The starting design was a 64-residue minibinder that laid two helices against the CRISPR-associated endoribonuclease Cas2.

Target sequence: MLVLVTYDVAITTDGGAARLRRVAKICEQYGVRVQNSVFECIVDATQKKRLEMDLMKVIDEQVDSIRIYQLGNQYRNKVKHIGAKETINVEDPLIF

Starting binder: SALEEARRLARAAYRVLNRRERELDEAIARGDRRLARRKYRLYKRAHDEFVRRYIEWLDLRLAS

Here is the predicted structure of the unmutated complex.
Amino acid sequence: MLVLVTYDVAITTDGGAARLRRVAKICEQYGVRVQNSVFECIVDATQKKRLEMDLMKVIDEQVDSIRIYQLGNQYRNKVKHIGAKETINVEDPLIF
Amino acid sequence: SALEEARRLARAAYRVLNRRERELDEAIARGDRRLARRKYRLYKRAHDEFVRRYIEWLDLRLAS
């Protein structure tokens, strides 16, 4: 399955650049960096779970967030949110 | 074609995102906290727009 991983790092906090580097290293095991904090990954269900777990160990959940968009549905893509913003499995209203 | 147009829009959003990111980095490097907060809001808007355009392009690519 194709997923897009986006990382909203609190870059102004201590260690933000290092956390971004670690997130990138994890995501690049499964795919490519399309932008500084945006990664396109190809994973199966087991690999997706591992990716989520590895990312949770690296980010600062108090100030960072990750969104994982599972692609393949033009009207409705699944989104998993990890970190400082609410964890939501919903469609974003109107801006996707 | 719809695929070509979606790619063009994603490329345009990519360029804006990269510019906002540079502006944010510059504001942070100066220690200008008020400017950095303003640049961060612009950066977040551009990031969300890029993600939206990129997903639209990928969905069309996967459908082909």

All structures and outcomes here were computed predictions, with no experimental check behind them.

On binder helix 1, Y14, L17, N18 and E21 converged on the target's Q35. Helix 2 set F50, V51, Y54 and I55 against a largely hydrophobic target surface that included the strand residues L4, V34, V38 and Y69. Salt bridges flanked this patch, from binder K44 to target D8 and from binder R61 to target E40. Each variant was built from and compared with the best design so far, called the reference. Residues below belong to the binder unless marked as the target's.

Swapping E to M at position 56 appeared to have no effect on predicted binding. Neither side chain kept a steady contact with the target. The pose shifted, bringing Y40 against target I11 while I28 left target T12 and the R61 salt bridge opened. The starting design remained the reference.

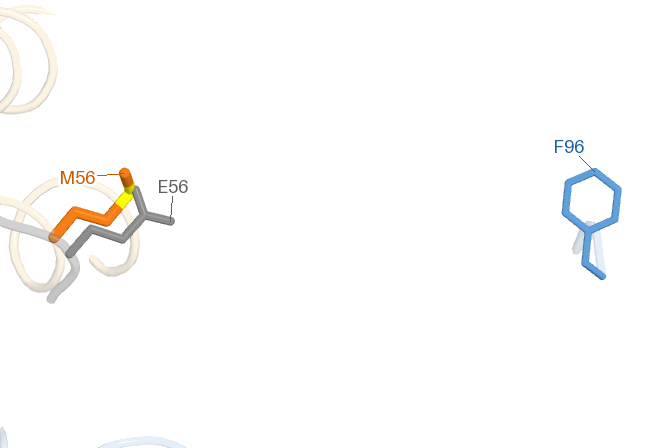
E to M at position 56 near target F96, with the old side chain gray, the new one orange and target residues blue. Here and below, any dashes link polar atoms that lie close in one sampled model; a bond that most other predictions lack is treated as absent in the text.

A to G at position 46 seemed not to matter for modelled binding. This helix 2 position had no lasting target contact either way. The binder moved and L58 came off target E40, apparently at little cost, and the swap was not kept.

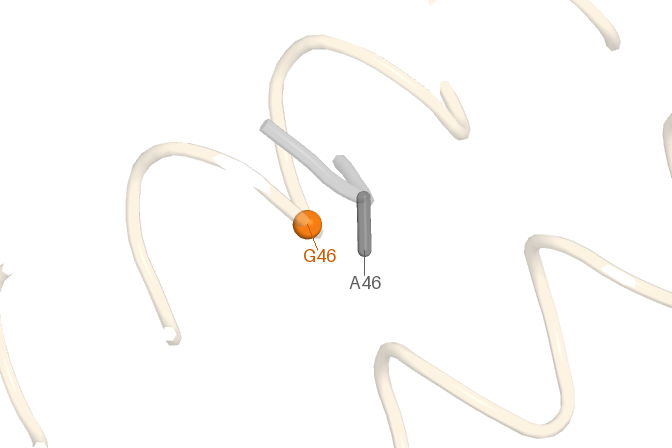
A to G at position 46, with no target residue near enough to draw.

For the variant with E to L at position 21 and Y to K at position 40, predicted binding deteriorated sharply. E21 had hydrogen-bonded to target Q35, which a leucine side chain cannot do, while Y40 had only grazed target D8. No reliable pose emerged, so the lost bond was only a candidate explanation.

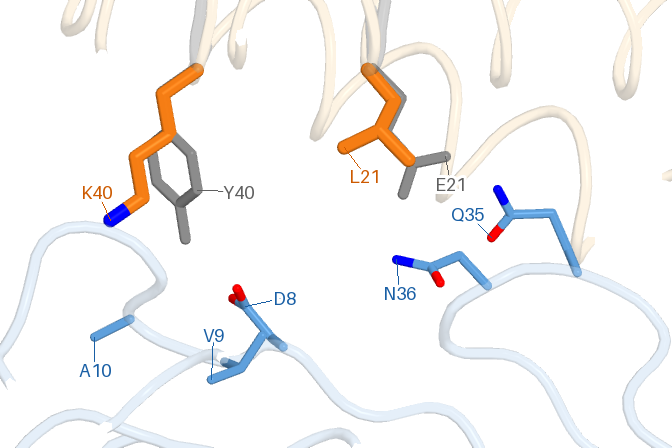
E to L at position 21 and Y to K at position 40, overlaid on the reference pose by target D8, V9, A10, Q35 and N36.

With L to T at position 17 and V to N at position 51 in place, computed binding was much weaker than for the reference. L17 had rested on target Q35, and V51 on target T6 and Y69. The variant could not be placed with confidence, plausibly because both swaps put polar groups where hydrocarbon had fitted.

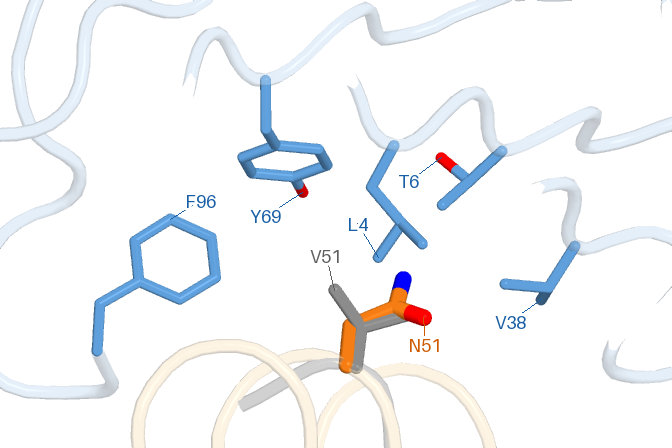
V to N at position 51, overlaid on the reference pose among target L4, T6, V38 and Y69.

In the variant with L to Y at position 17 and Y to D at position 54, the binder's predicted hold was far weaker. Y54 had covered target L4 and V34 and hydrogen-bonded to target E40. Aspartate would remove that cover and bring like charges together, though tyrosine might also have crowded target Q35. The pose was unresolved.

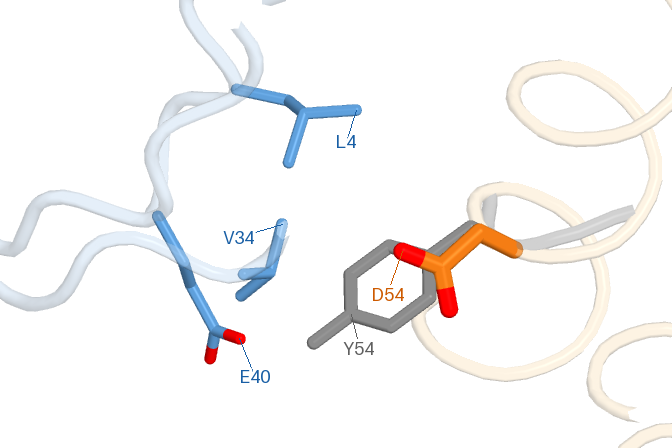
Y to D at position 54, overlaid on the reference pose by target L4, V34 and E40.

The binder was next altered by Y to T at position 54 and L to Y at position 62. Its modelled grip loosened, and its placement became uncertain. Threonine was probably too short to span target L4, V34 and E40, but L62's contact with target L2 may have suffered too.

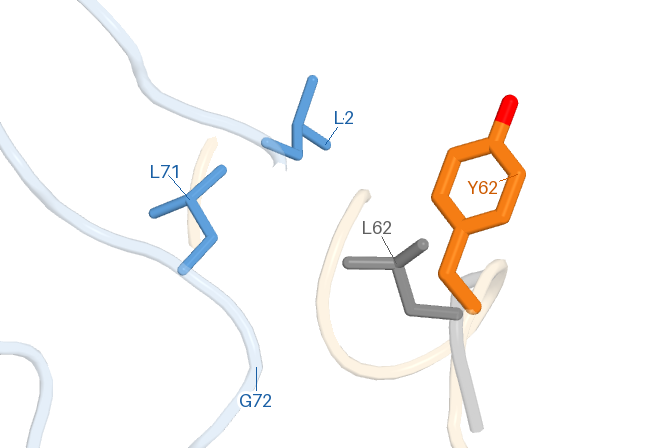
L to Y at position 62, overlaid on the reference pose near target L2, L71 and G72.

F to I at position 50 with Y to A at position 54 appeared to impair predicted binding severely. F50 had lain across target V34, Q35 and V38, adjoining the surface under Y54. Removing both rings likely hollowed out the centre of the interface, and no dependable pose remained.

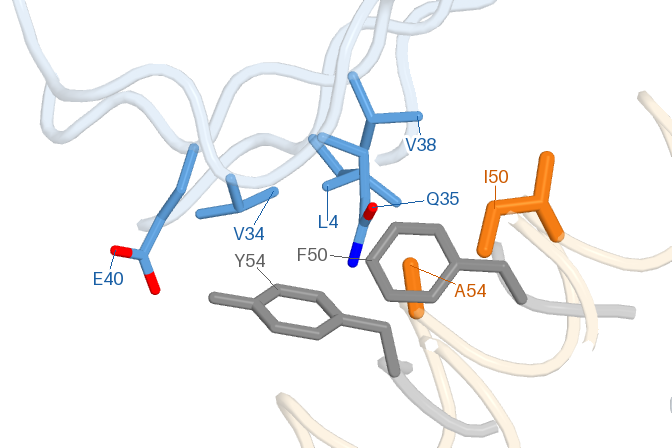
F to I at position 50 and Y to A at position 54, with target L4, V34, Q35, V38 and E40.

F to Y at position 50 plus R to N at position 61 seemed to hurt modelled binding badly. The first swap added a hydroxyl near target V34 and V38, and the second removed the charge that had paired with target E40. Either could have been costly, and there was no trustworthy pose to inspect.

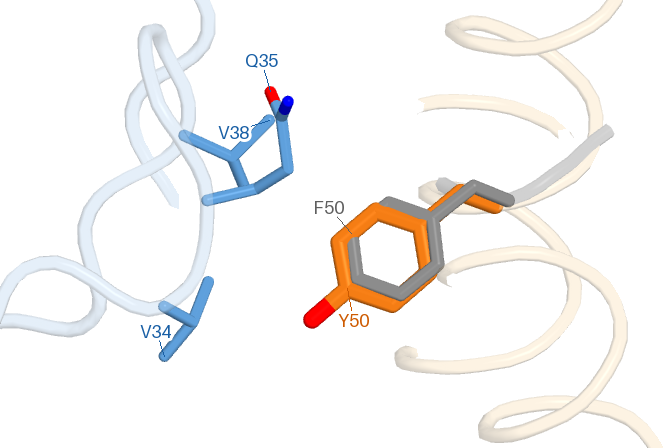
F to Y at position 50, overlaid on the reference pose against target V34, Q35 and V38.

For D to S at position 48 combined with F to S at position 50, binding was predicted to deteriorate. The binder had no clear placement. Since D48 had merely brushed target R67, losing the ring over target V34, Q35 and V38 looked the likelier cause.

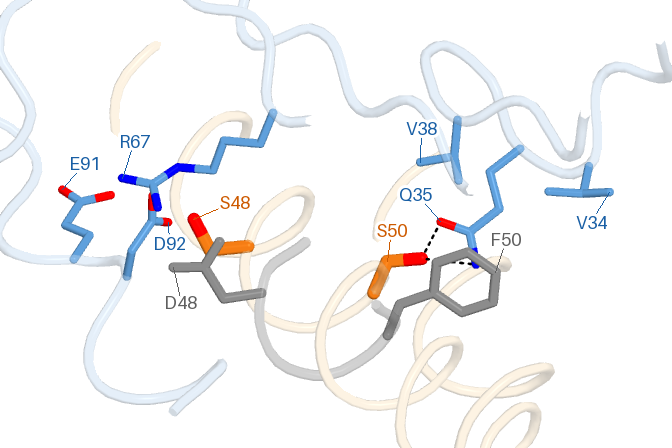
D to S at position 48 and F to S at position 50, with target V34, Q35, V38 and R67.

With Y to D at position 40 and L to S at position 62, expected binding was weaker than for the reference, and the pose was doubtful. Aspartate may have been repelled by target D8, while serine offered little to replace leucine against target L2.

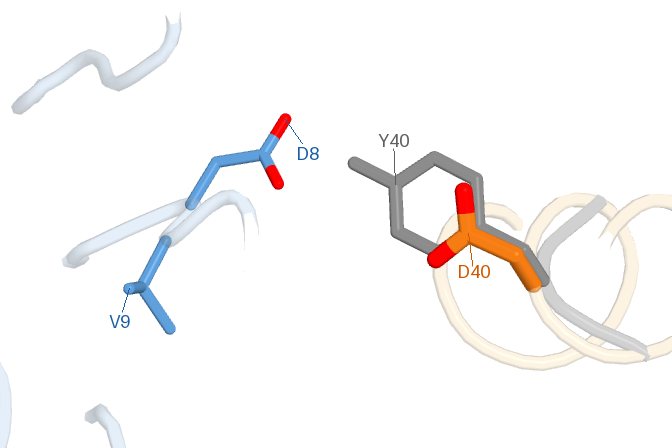
Y to D at position 40, overlaid on the reference pose beside target D8 and V9.

In the variant carrying Y to W at position 40 and V to S at position 51, the computed hold was much weaker. No convincing pose was found. Serine presumably filled the space by target T6 and Y69 poorly, although the larger ring near target D8 could have contributed.

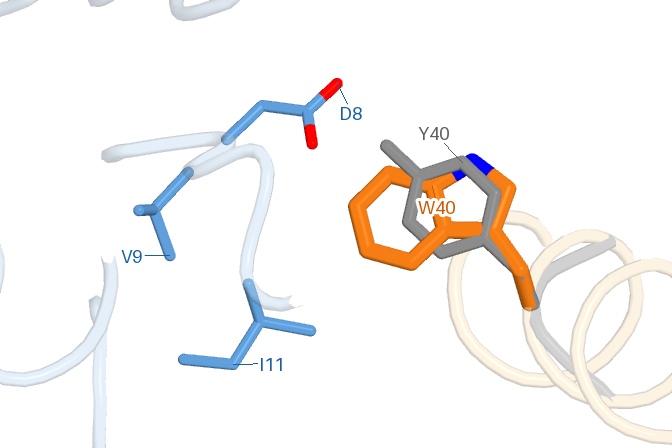
Y to W at position 40, overlaid on the reference pose near target D8, V9 and I11.

The next swaps were N to Y at position 18 and V to W at position 51. The predicted grip loosened greatly, leaving no settled pose. N18 had hydrogen-bonded to target Q35 and V51 had nestled against target T6 and Y69, so bulky rings may have overfilled either site.

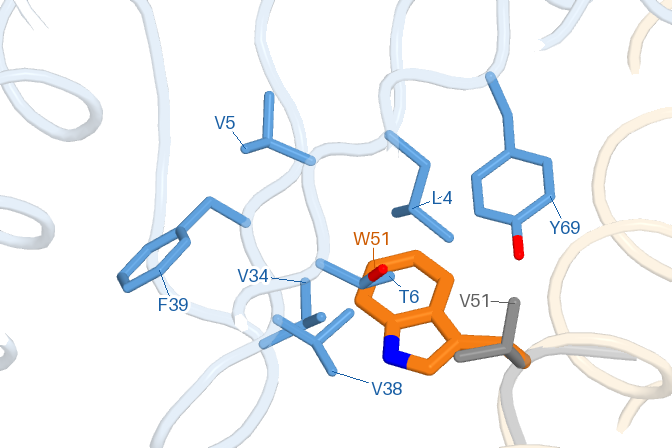
V to W at position 51, overlaid on the reference pose among target L4, T6, V34, V38 and Y69.

Y to Q at position 14 with F to L at position 50 appeared to impair modelled binding. Both original rings had leaned on target Q35, with F50 also covering target V34 and V38. Leucine may have covered them less well, but the pose was too uncertain to tell. The reference was still the starting design.

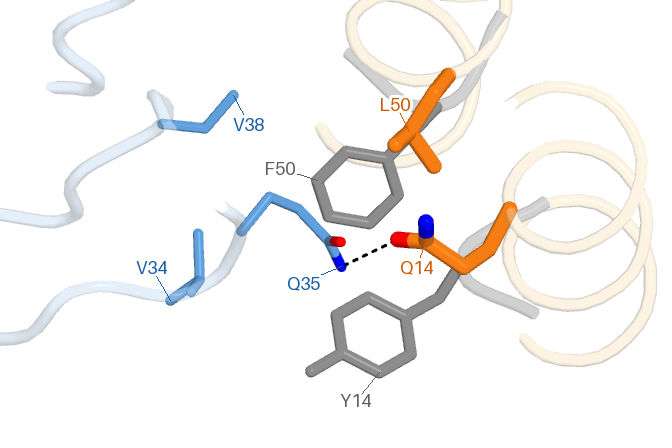
Y to Q at position 14 and F to L at position 50, with target V34, Q35 and V38.

Y to S at position 14, on its own, seemed to help predicted binding greatly. Where tyrosine had pressed against target Q35, serine hydrogen-bonded to it, suggesting that a small polar partner suited this amide better than a ring. The gain came despite E21 losing its bond to target Q35 and L58 leaving target E40. This variant became the reference.

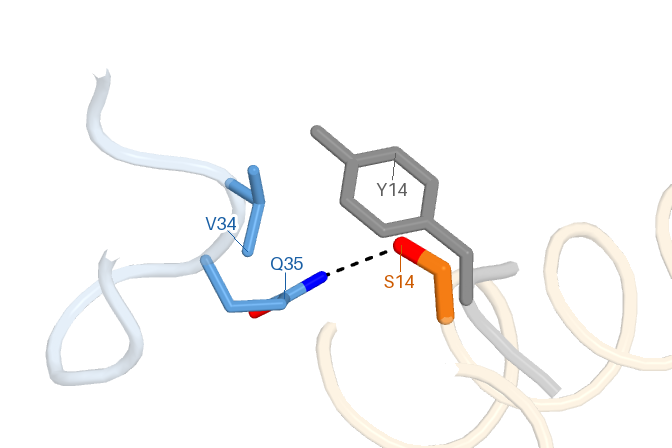
Y to S at position 14, beside target V34 and Q35.

For R to Q at position 7, computed binding persisted essentially unchanged. Neither residue engaged the target steadily, and I55 parted from target L71 without evident penalty. The swap was not carried forward.

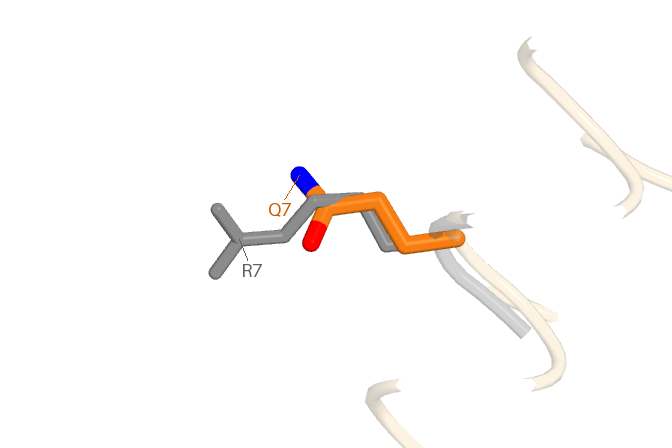
R to Q at position 7, with no target residue within drawing range.

With D to K at position 25 and D to E at position 59 in place, predicted binding was stronger than for the reference. K25 just reached target I11, where D25 had made no steady contact. D59 had been skimming target L71 and G72, whereas E59 had no stable partner. These contacts hardly explained the gain, though a new backbone hydrogen bond between S14 and target Q35 may have helped. Both swaps joined the reference.

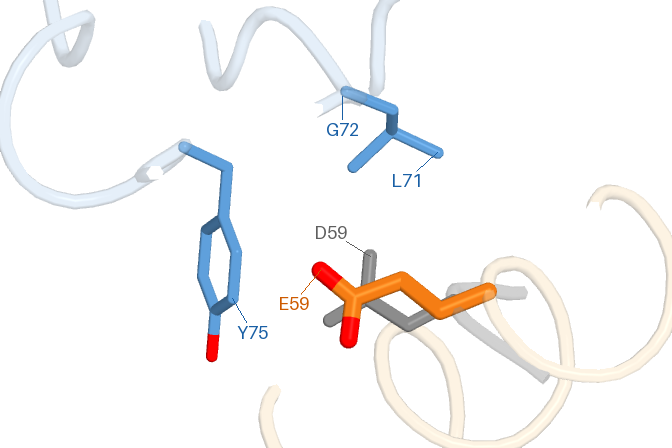
D to E at position 59, near target L71, G72 and Y75.

In the variant with L to I at position 17 and L to K at position 58, the modelled hold was about the same. Isoleucine preserved the contact with target Q35. K58 stayed on target L71, left target L2 and formed a salt bridge with target E40, while R61 lost its own, so one ion pair seemingly replaced another. E59 also gained a hydrogen bond to the backbone of target G72. Neither swap was kept.

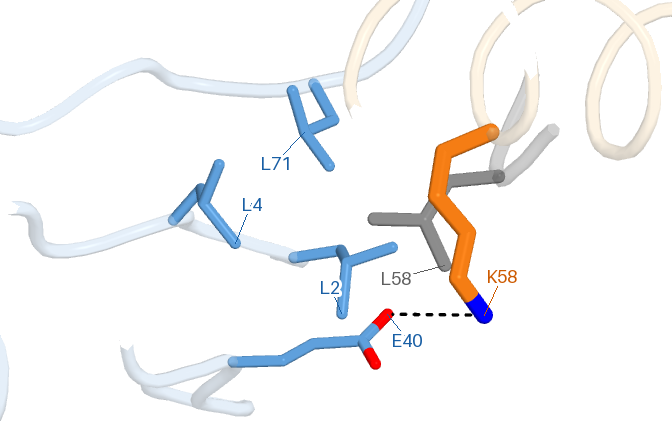
L to K at position 58, with target L2, L4, E40 and L71.

The binder was then altered by Y to I at position 43 and L to F at position 62, which loosened its predicted grip. Position 43 lost a faint contact with target S37, and F62 sat on target G72 instead of target L2 and L71. Y40 gained a hydrogen bond to the backbone of target V9, but the backbone bond between S14 and target Q35 disappeared, perhaps the costlier change.

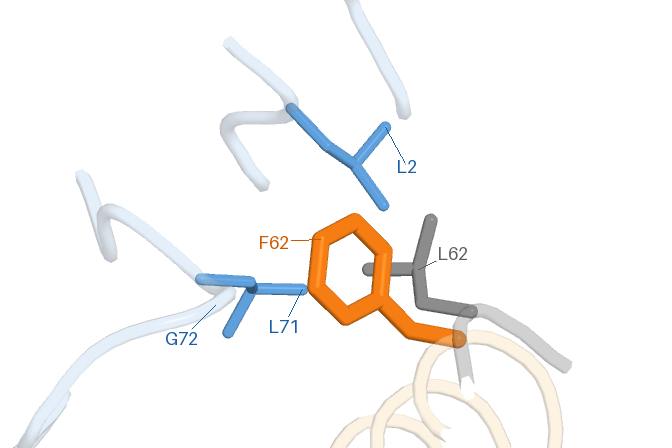
L to F at position 62, with target L2, L71 and G72.

K to Q at position 44 with L to I at position 58 appeared to improve predicted binding. Q44 gave up the salt bridge to target D8, only brushing it and target T87. I58 stayed against target L2 and L71 but no longer met target E40. Elsewhere, H47 settled onto target V38 and L62 left target L2 and L71. Better hydrophobic fit may have outweighed the lost ion pair, though neither swap was tested alone. Both were kept.

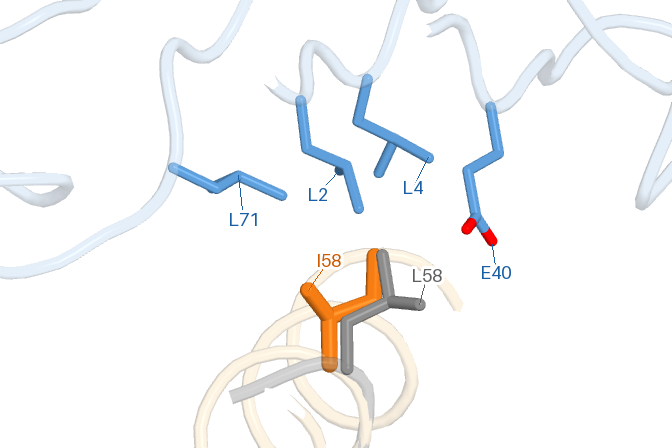
L to I at position 58, with target L2, L4, E40 and L71.

That variant was the best overall, with a confidently modelled interface and far better predicted binding than the start. It carried S14, K25, Q44, I58 and E59.

Final binder: SALEEARRLARAASRVLNRRERELKEAIARGDRRLARRKYRLYQRAHDEFVRRYIEWIELRLAS

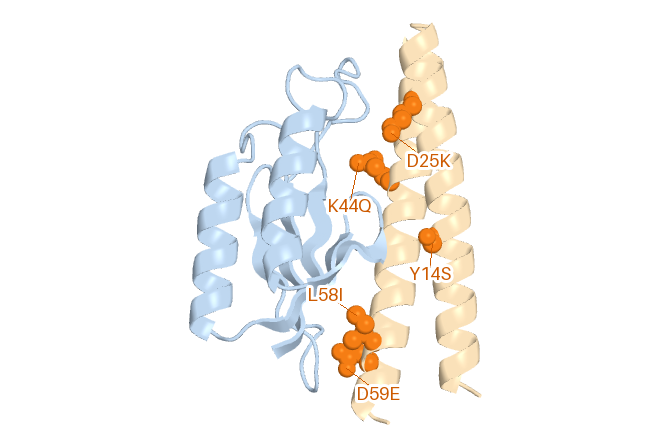
The final complex, with the target pale blue, the binder pale orange and side chains that differ from the start as orange spheres.

For this target, the predictions favored a hydrophobic face on helix 2: F50 over target V34, Q35 and V38, a compact V51 against target T6 and Y69, and Y54 covering target L4 and V34 while hydrogen-bonding to target E40. Aliphatic I55 and I58 extended that face to target L71. At its edge, R61 paired with target E40 and E59 bonded to the backbone of target G72, whereas a salt bridge from position 44 was dispensable.

On helix 1, they favored a small hydrogen-bonding residue at position 14, the only gain traced to a single swap, with L17 and N18 also meeting target Q35 and E21 bonding to target N36. In the final model, L24, I28, R37 and Y40 engaged the target's C-terminal loop as well, and Y40 hydrogen-bonded to target D8.

The predictions argued against replacing the rings at positions 50 and 54, or making position 51 polar or bulky. Every such variant fared worse, although each carried a second swap that could have shared the blame.